Changing a nanobody against a Roadblock/LAMTOR2 domain

The target is a bacterial Roadblock/LAMTOR2 domain-containing protein: MIKEYLESLNEMEYVKGVILSDRDGIIIESLMSTELNKELLAAMAAKVASNIENNISQLEEKLNSQCIIFTDEVNIFFSIMSDIILILLTDTKANIGGIKLNMRKYVDLIHDELSG

The starting nanobody, numbered sequentially along its chain, is: QVQLQESGGGLVQAGSSLRLACAATGSISSILSMGWYRQAPGKQRGMVAIILRSGVTNYADSVKGRFTISRDNAKNTVYLQMNSLKPEDTATYYCHAKPIVIEGNKRRLNSYWGQGTQVTVSS

All structures and binding effects here are computer predictions, not measurements.

Problem 1. Nanobody S30 and S33 lie in CDR1. S30 grazes target D83, while S33 packs against target L114 and hydrogen-bonds to its backbone. I100, in CDR3, rests on target I28. What follows from S30→T, S33→N and I100→V?

Solution. The variant ranks worse, so the starting sequence remains the working design. Its placement on the target is uncertain. Asparagine may fit poorly in serine's space, or the shorter valine may fall short of I28.

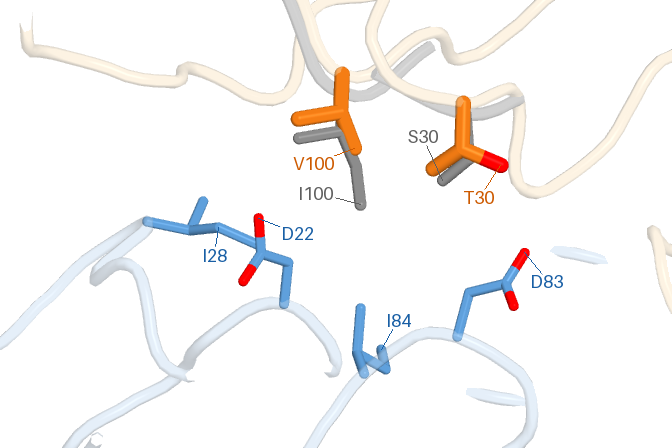
I100→V and S30→T overlaid on the earlier pose near D22, I28 and D83, with old side chains gray, new ones orange and target residues blue. Each close-up shows one of several predicted models, with close polar atoms joined by dashes; a bond that most other predictions lack is treated as absent in the text.

Problem 2. Nanobody L52, in CDR2, packs against target H111 and L114. R107, in CDR3, forms a salt bridge with target D22 and lies across I26 and I28. How do L52→T and R107→N fare alongside S33→N?

Solution. Predicted binding is far weaker, and no reliable pose emerges. All three CDRs are disturbed at once, and losing arginine's charge and reach is one plausible cost.

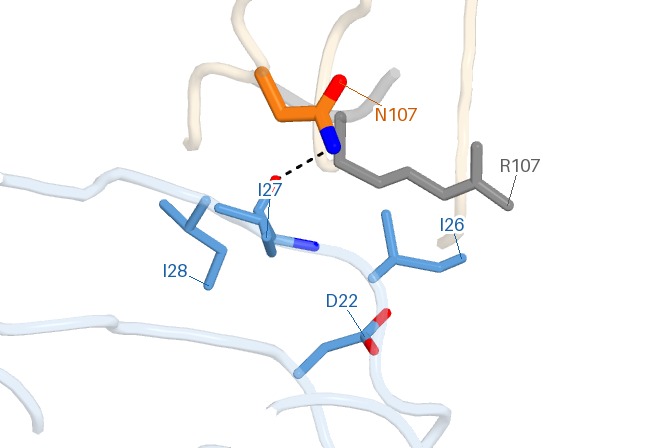
R107→N beside target D22, I26, I27 and I28.

Problem 3. Nanobody V56, in CDR2, only brushes target H111. What if V56→S joins S33→N and R107→N?

Solution. This also ranks far worse, with no trustworthy arrangement to inspect. Since V56 makes so little contact, suspicion falls on the two changes shared with round 2.

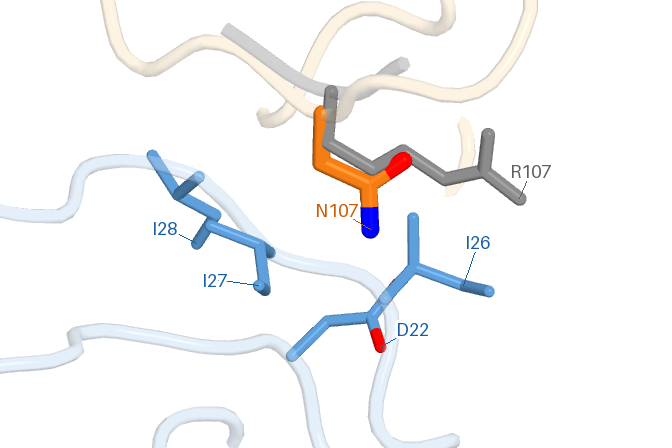
R107→N overlaid on the earlier pose near target D22, I26 and I28.

Problem 4. In CDR2, nanobody S54 lightly touches target S82, while S33 and L52 both meet target L114. What is the effect of S33→Y, L52→V and S54→V?

Solution. The predicted effect is negative, and the new contacts are unresolved. A bulky tyrosine could crowd the target helix carrying L114, while valine at 52 offers it less surface.

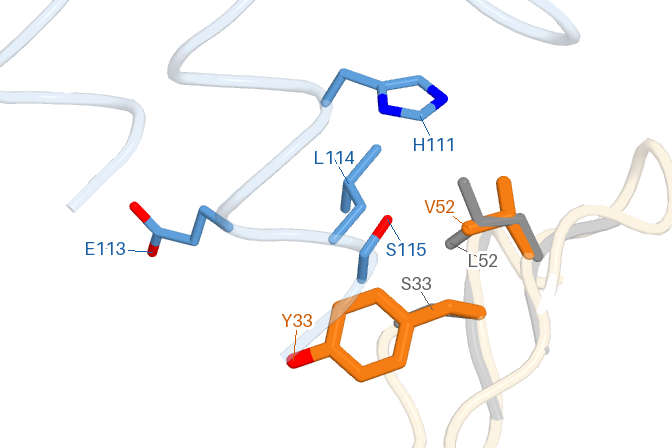
L52→V and S33→Y overlaid on the earlier pose near target H111, L114 and S115.

Problem 5. Nanobody I50, in CDR2, packs against target S115. Consider I50→L with S33→M at target L114 and R107→Y at target D22. How does this compare?

Solution. It ranks worse and cannot be placed with confidence. Methionine lacks serine's hydroxyl and tyrosine cannot form a salt bridge, so added hydrophobic surface may not repay the lost polar bonds.

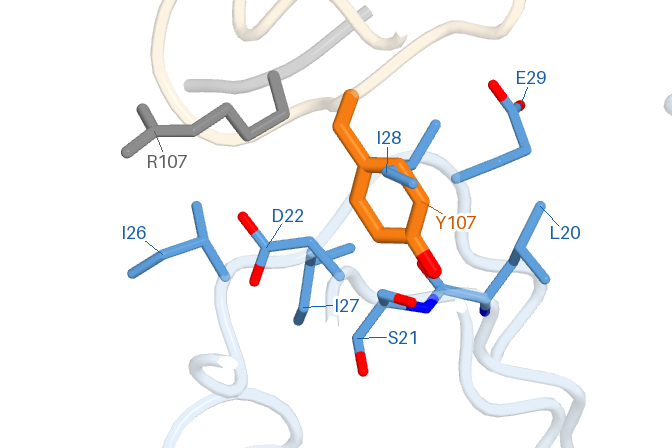
R107→Y overlaid on the earlier pose near target D22, I26 and I28.

Problem 6. What does L52→T do alone, replacing the nanobody leucine that lies against target H111 and L114?

Solution. Predicted binding is weaker. The pose is doubtful, but the cost belongs to this one change. With these particular neighbors, the site seems to suit leucine's longer, nonpolar side chain.

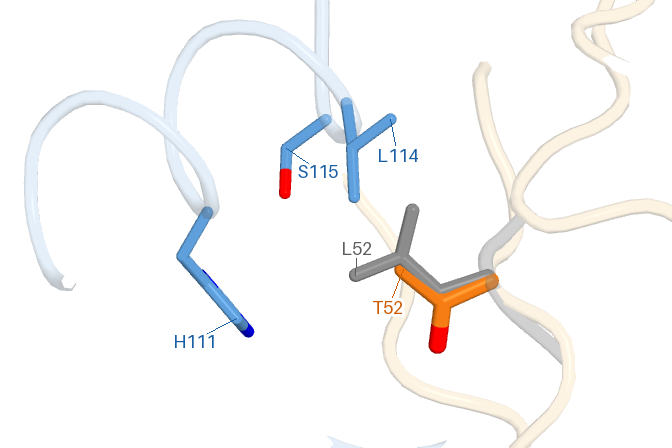
L52→T overlaid on the earlier pose near target H111, L114 and S115.

Problem 7. Nanobody R53, in CDR2, packs on target D83 and forms a salt bridge with it. L109, in CDR3, skims target I2 and I28. What comes of R53→K and L109→V with S33→D?

Solution. The predicted effect is strongly negative, with no dependable pose. Aspartate at 33 would probably repel a target backbone carbonyl, and lysine keeps arginine's charge without its broad hydrogen-bonding tip.

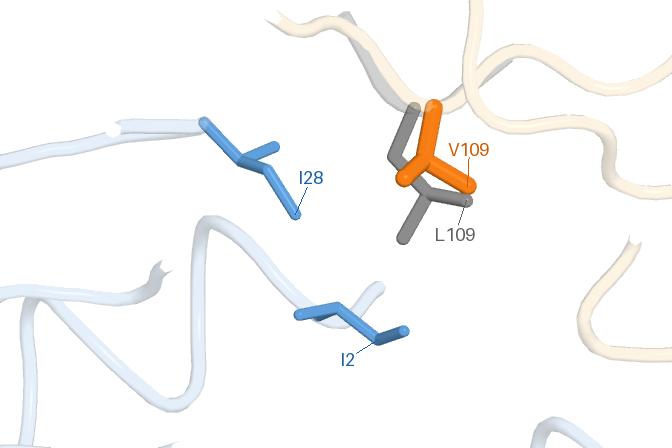
L109→V overlaid on the earlier pose near target I2 and I28.

Problem 8. Nanobody L32, in CDR1, packs among target D83, I84 and L114, and N105, in CDR3, just reaches target I26. How do L32→R and N105→F fare with R53→L, which replaces the partner of D83?

Solution. The variant ranks far worse, and its contacts cannot be read reliably. The likely trouble is mismatched chemistry: a charge enters a largely hydrophobic spot, while a hydrocarbon faces an acid.

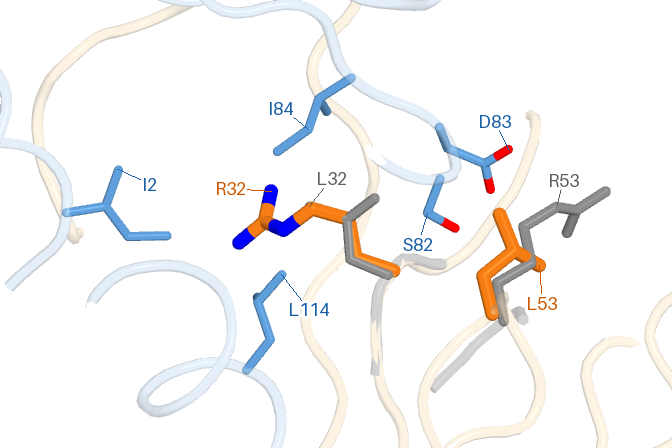
L32→R and R53→L overlaid on the earlier pose near target D83, I84 and L114.

Problem 9. What happens when L52→T, at target H111 and L114, is paired with I100→V, at target I28?

Solution. Predicted binding is weaker, with the docking left uncertain. L52→T alone already carries a cost, so this says little about valine except that it brings no rescue.

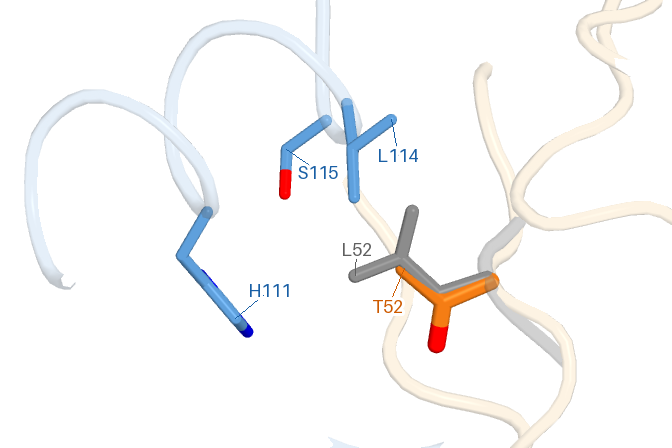
L52→T overlaid on the earlier pose near target H111, L114 and S115.

Problem 10. Nanobody R107 pairs with target D22 and covers I26 and I28. What does R107→N do by itself?

Solution. It ranks worse. No firm pose shows why, but short, neutral asparagine presumably gives up both the salt bridge and much of the packing. The larger drops in rounds 2 and 3 suggest that the other changes there add costs of their own.

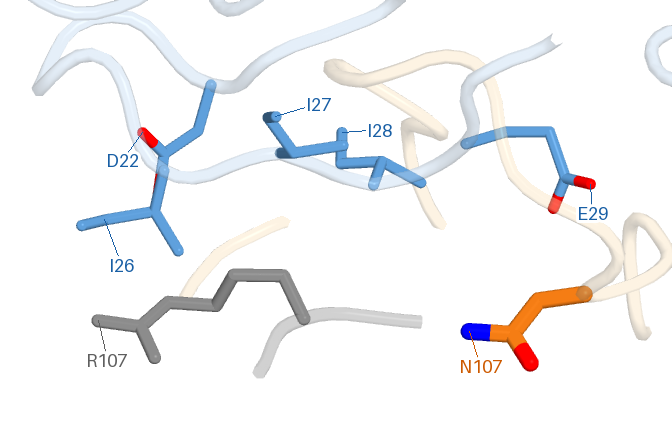
R107→N overlaid on the earlier pose near target D22, I26 and I28.

Problem 11. How do S33→N, at target L114, and I100→V, at target I28, perform without the S30→T of round 1?

Solution. The predicted effect is again negative, and the binding arrangement is unclear. S30→T is therefore not needed for a loss, although the remaining two changes cannot be separated.

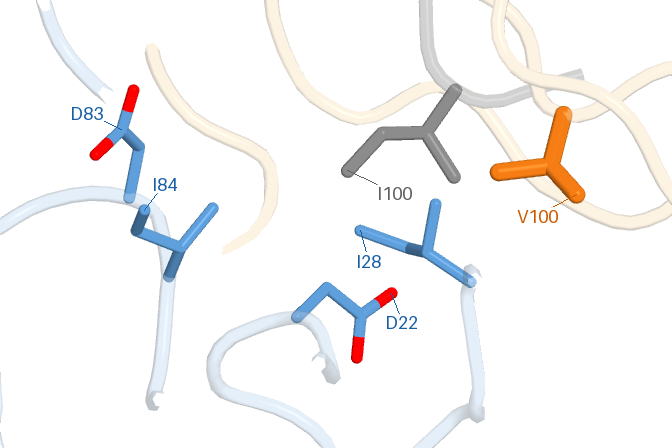
I100→V near target D22, I28, D83 and I84.

Problem 12. L32→I moves a branch in the side chain touching target D83, I84 and L114. S54→M enlarges one near target S82, and R107→L replaces the partner of target D22. What results?

Solution. Predicted binding is much weaker, and the nanobody finds no convincing position. Leucine cannot keep the salt bridge, and the other two changes may disturb the fit around D83.

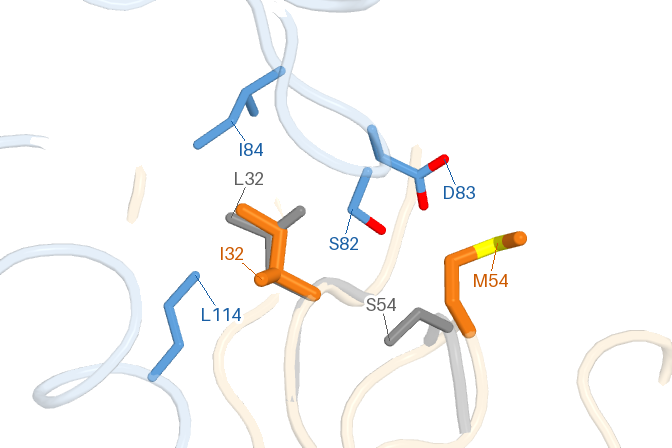
L32→I and S54→M overlaid on the earlier pose near target S82, D83, I84 and L114.

Problem 13. Nanobody K106, in CDR3, has no lasting contact with the target. What does the charge reversal K106→E do?

Solution. It ranks better and becomes the working design. E106 makes no lasting contact either, yet the interface shifts. Nanobody L32 trades target I84 for I28, and L52 trades target H111 for D83. R53 stops packing on target D83 and gains a salt bridge with D24. Local contacts do not explain the gain; the new charge may alter how CDR3 sits.

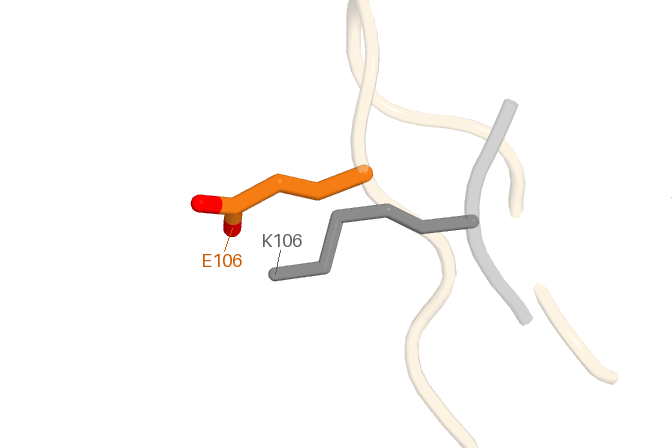
K106→E, with no target residue close enough to be drawn.

Problem 14. Nanobody R53 now pairs with target D24, S54 hydrogen-bonds to target S82 and D83, and both bond to D83 through backbone atoms. What do R53→H and S54→K do?

Solution. The predicted effect is strongly negative, and the pose becomes unreliable. Histidine is shorter than arginine and mostly neutral, while lysine probably cannot copy serine's close hydrogen bonds. Simply keeping a positive charge nearby appears insufficient.

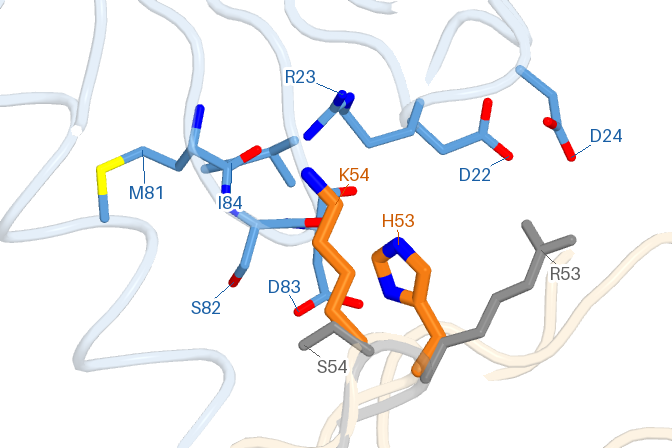
S54→K and R53→H overlaid on the earlier pose near target D24, S82 and D83.

Problem 15. In the working design, nanobody S29, in CDR1, and R107 each make only glancing contact with target I26. How do S29→L and R107→N fare?

Solution. Predicted binding is stronger, and both changes are carried forward. L29 packs on I26, giving that hydrophobic loop residue a matching partner, and N107 hydrogen-bonds to the backbone of target I27. Unlike in round 10, arginine has no salt bridge to lose, which may make it easier to replace. Neither change can be credited alone.

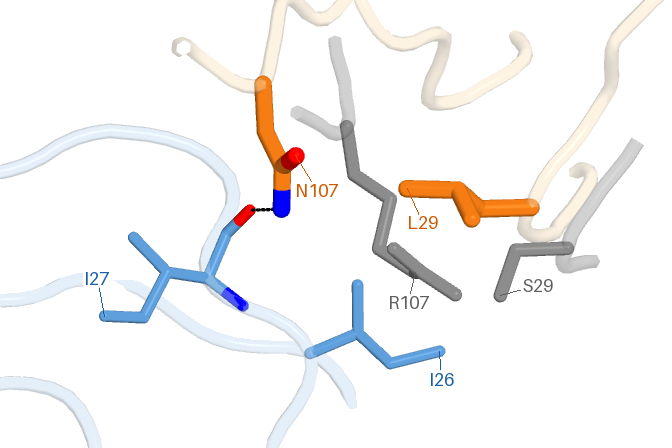
R107→N and S29→L beside target I26 and I27.

Problem 16. Nanobody L52 now packs on target D83 and L114, R53 forms salt bridges with target D22 and D24, and I100 lies against target D22, I26 and I28. What about L52→T, R53→S and I100→V?

Solution. The variant ranks far worse, without a credible pose. Serine cannot replace either salt bridge, making it the leading suspect, though trimming the other two side chains may contribute.

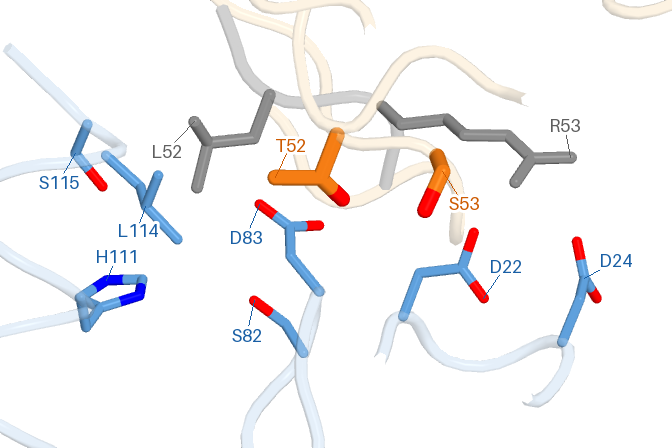
L52→T and R53→S near target D22, D24, D83 and L114.

Problem 17. Nanobody I102 and S111, both in CDR3, make no steady target contact. What happens when I102→R and S111→D accompany L52→T, at target D83 and L114?

Solution. The predicted effect is positive, and all three changes are kept. T52 hydrogen-bonds to target D83 and packs on D83 and S115, while nanobody R102 and D111 still lack steady contacts. The earlier shift toward D83 may give threonine's hydroxyl a partner it lacks in round 6. Indirect help from the two new charges is also possible.

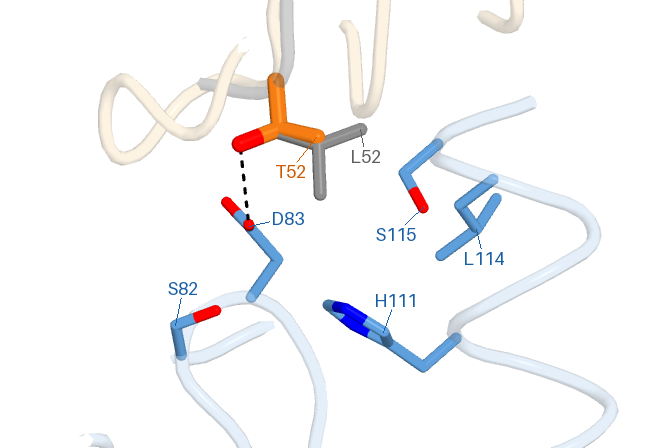
L52→T among target S82, D83, L114 and S115.

The best design overall carries S29→L, L52→T, I102→R, K106→E, R107→N and S111→D. It ranks far better than the start, with moderate confidence in its predicted interface: QVQLQESGGGLVQAGSSLRLACAATGSILSILSMGWYRQAPGKQRGMVAIITRSGVTNYADSVKGRFTISRDNAKNTVYLQMNSLKPEDTATYYCHAKPIVREGNENRLNDYWGQGTQVTVSS

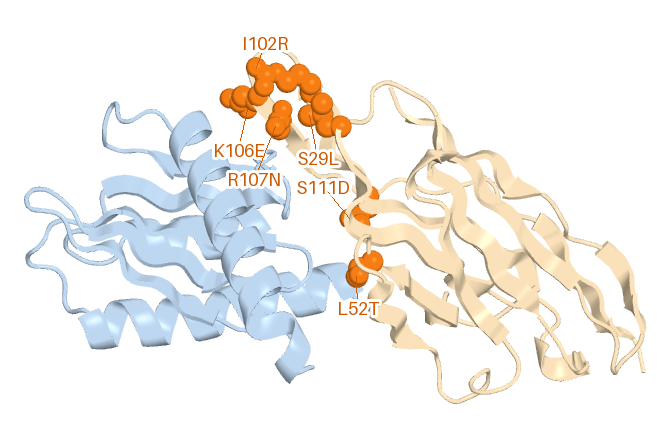
The final complex, with the target pale blue, the nanobody pale orange and the changed side chains as orange spheres.

The predictions favor a binder that covers the target's hydrophobic I26, I27 and I28 while satisfying the acids nearby. Nonpolar nanobody L29, L32, I100 and L109 supply most of that cover, and N107 bonds to the backbone of I27. Long, positive R53 bridges target D22 and D24. Small hydroxyl side chains serve at close range, with nanobody S30 bonding to D22, and T52 and S54 to D83. At the target's terminal helix, nanobody S33 and N58 bond to the backbones of L114 and S115, while L32, K98, I50 and T52 pack against those residues.

The predictions discourage replacing nanobody L32, S33, R53 or S54, or shortening I100, although each is tested only alongside other changes. Threonine at 52 and asparagine at 107 rank worse singly on the starting design and appear in improved designs only after K106→E, so the side chains favored there seem to depend on how the nanobody sits.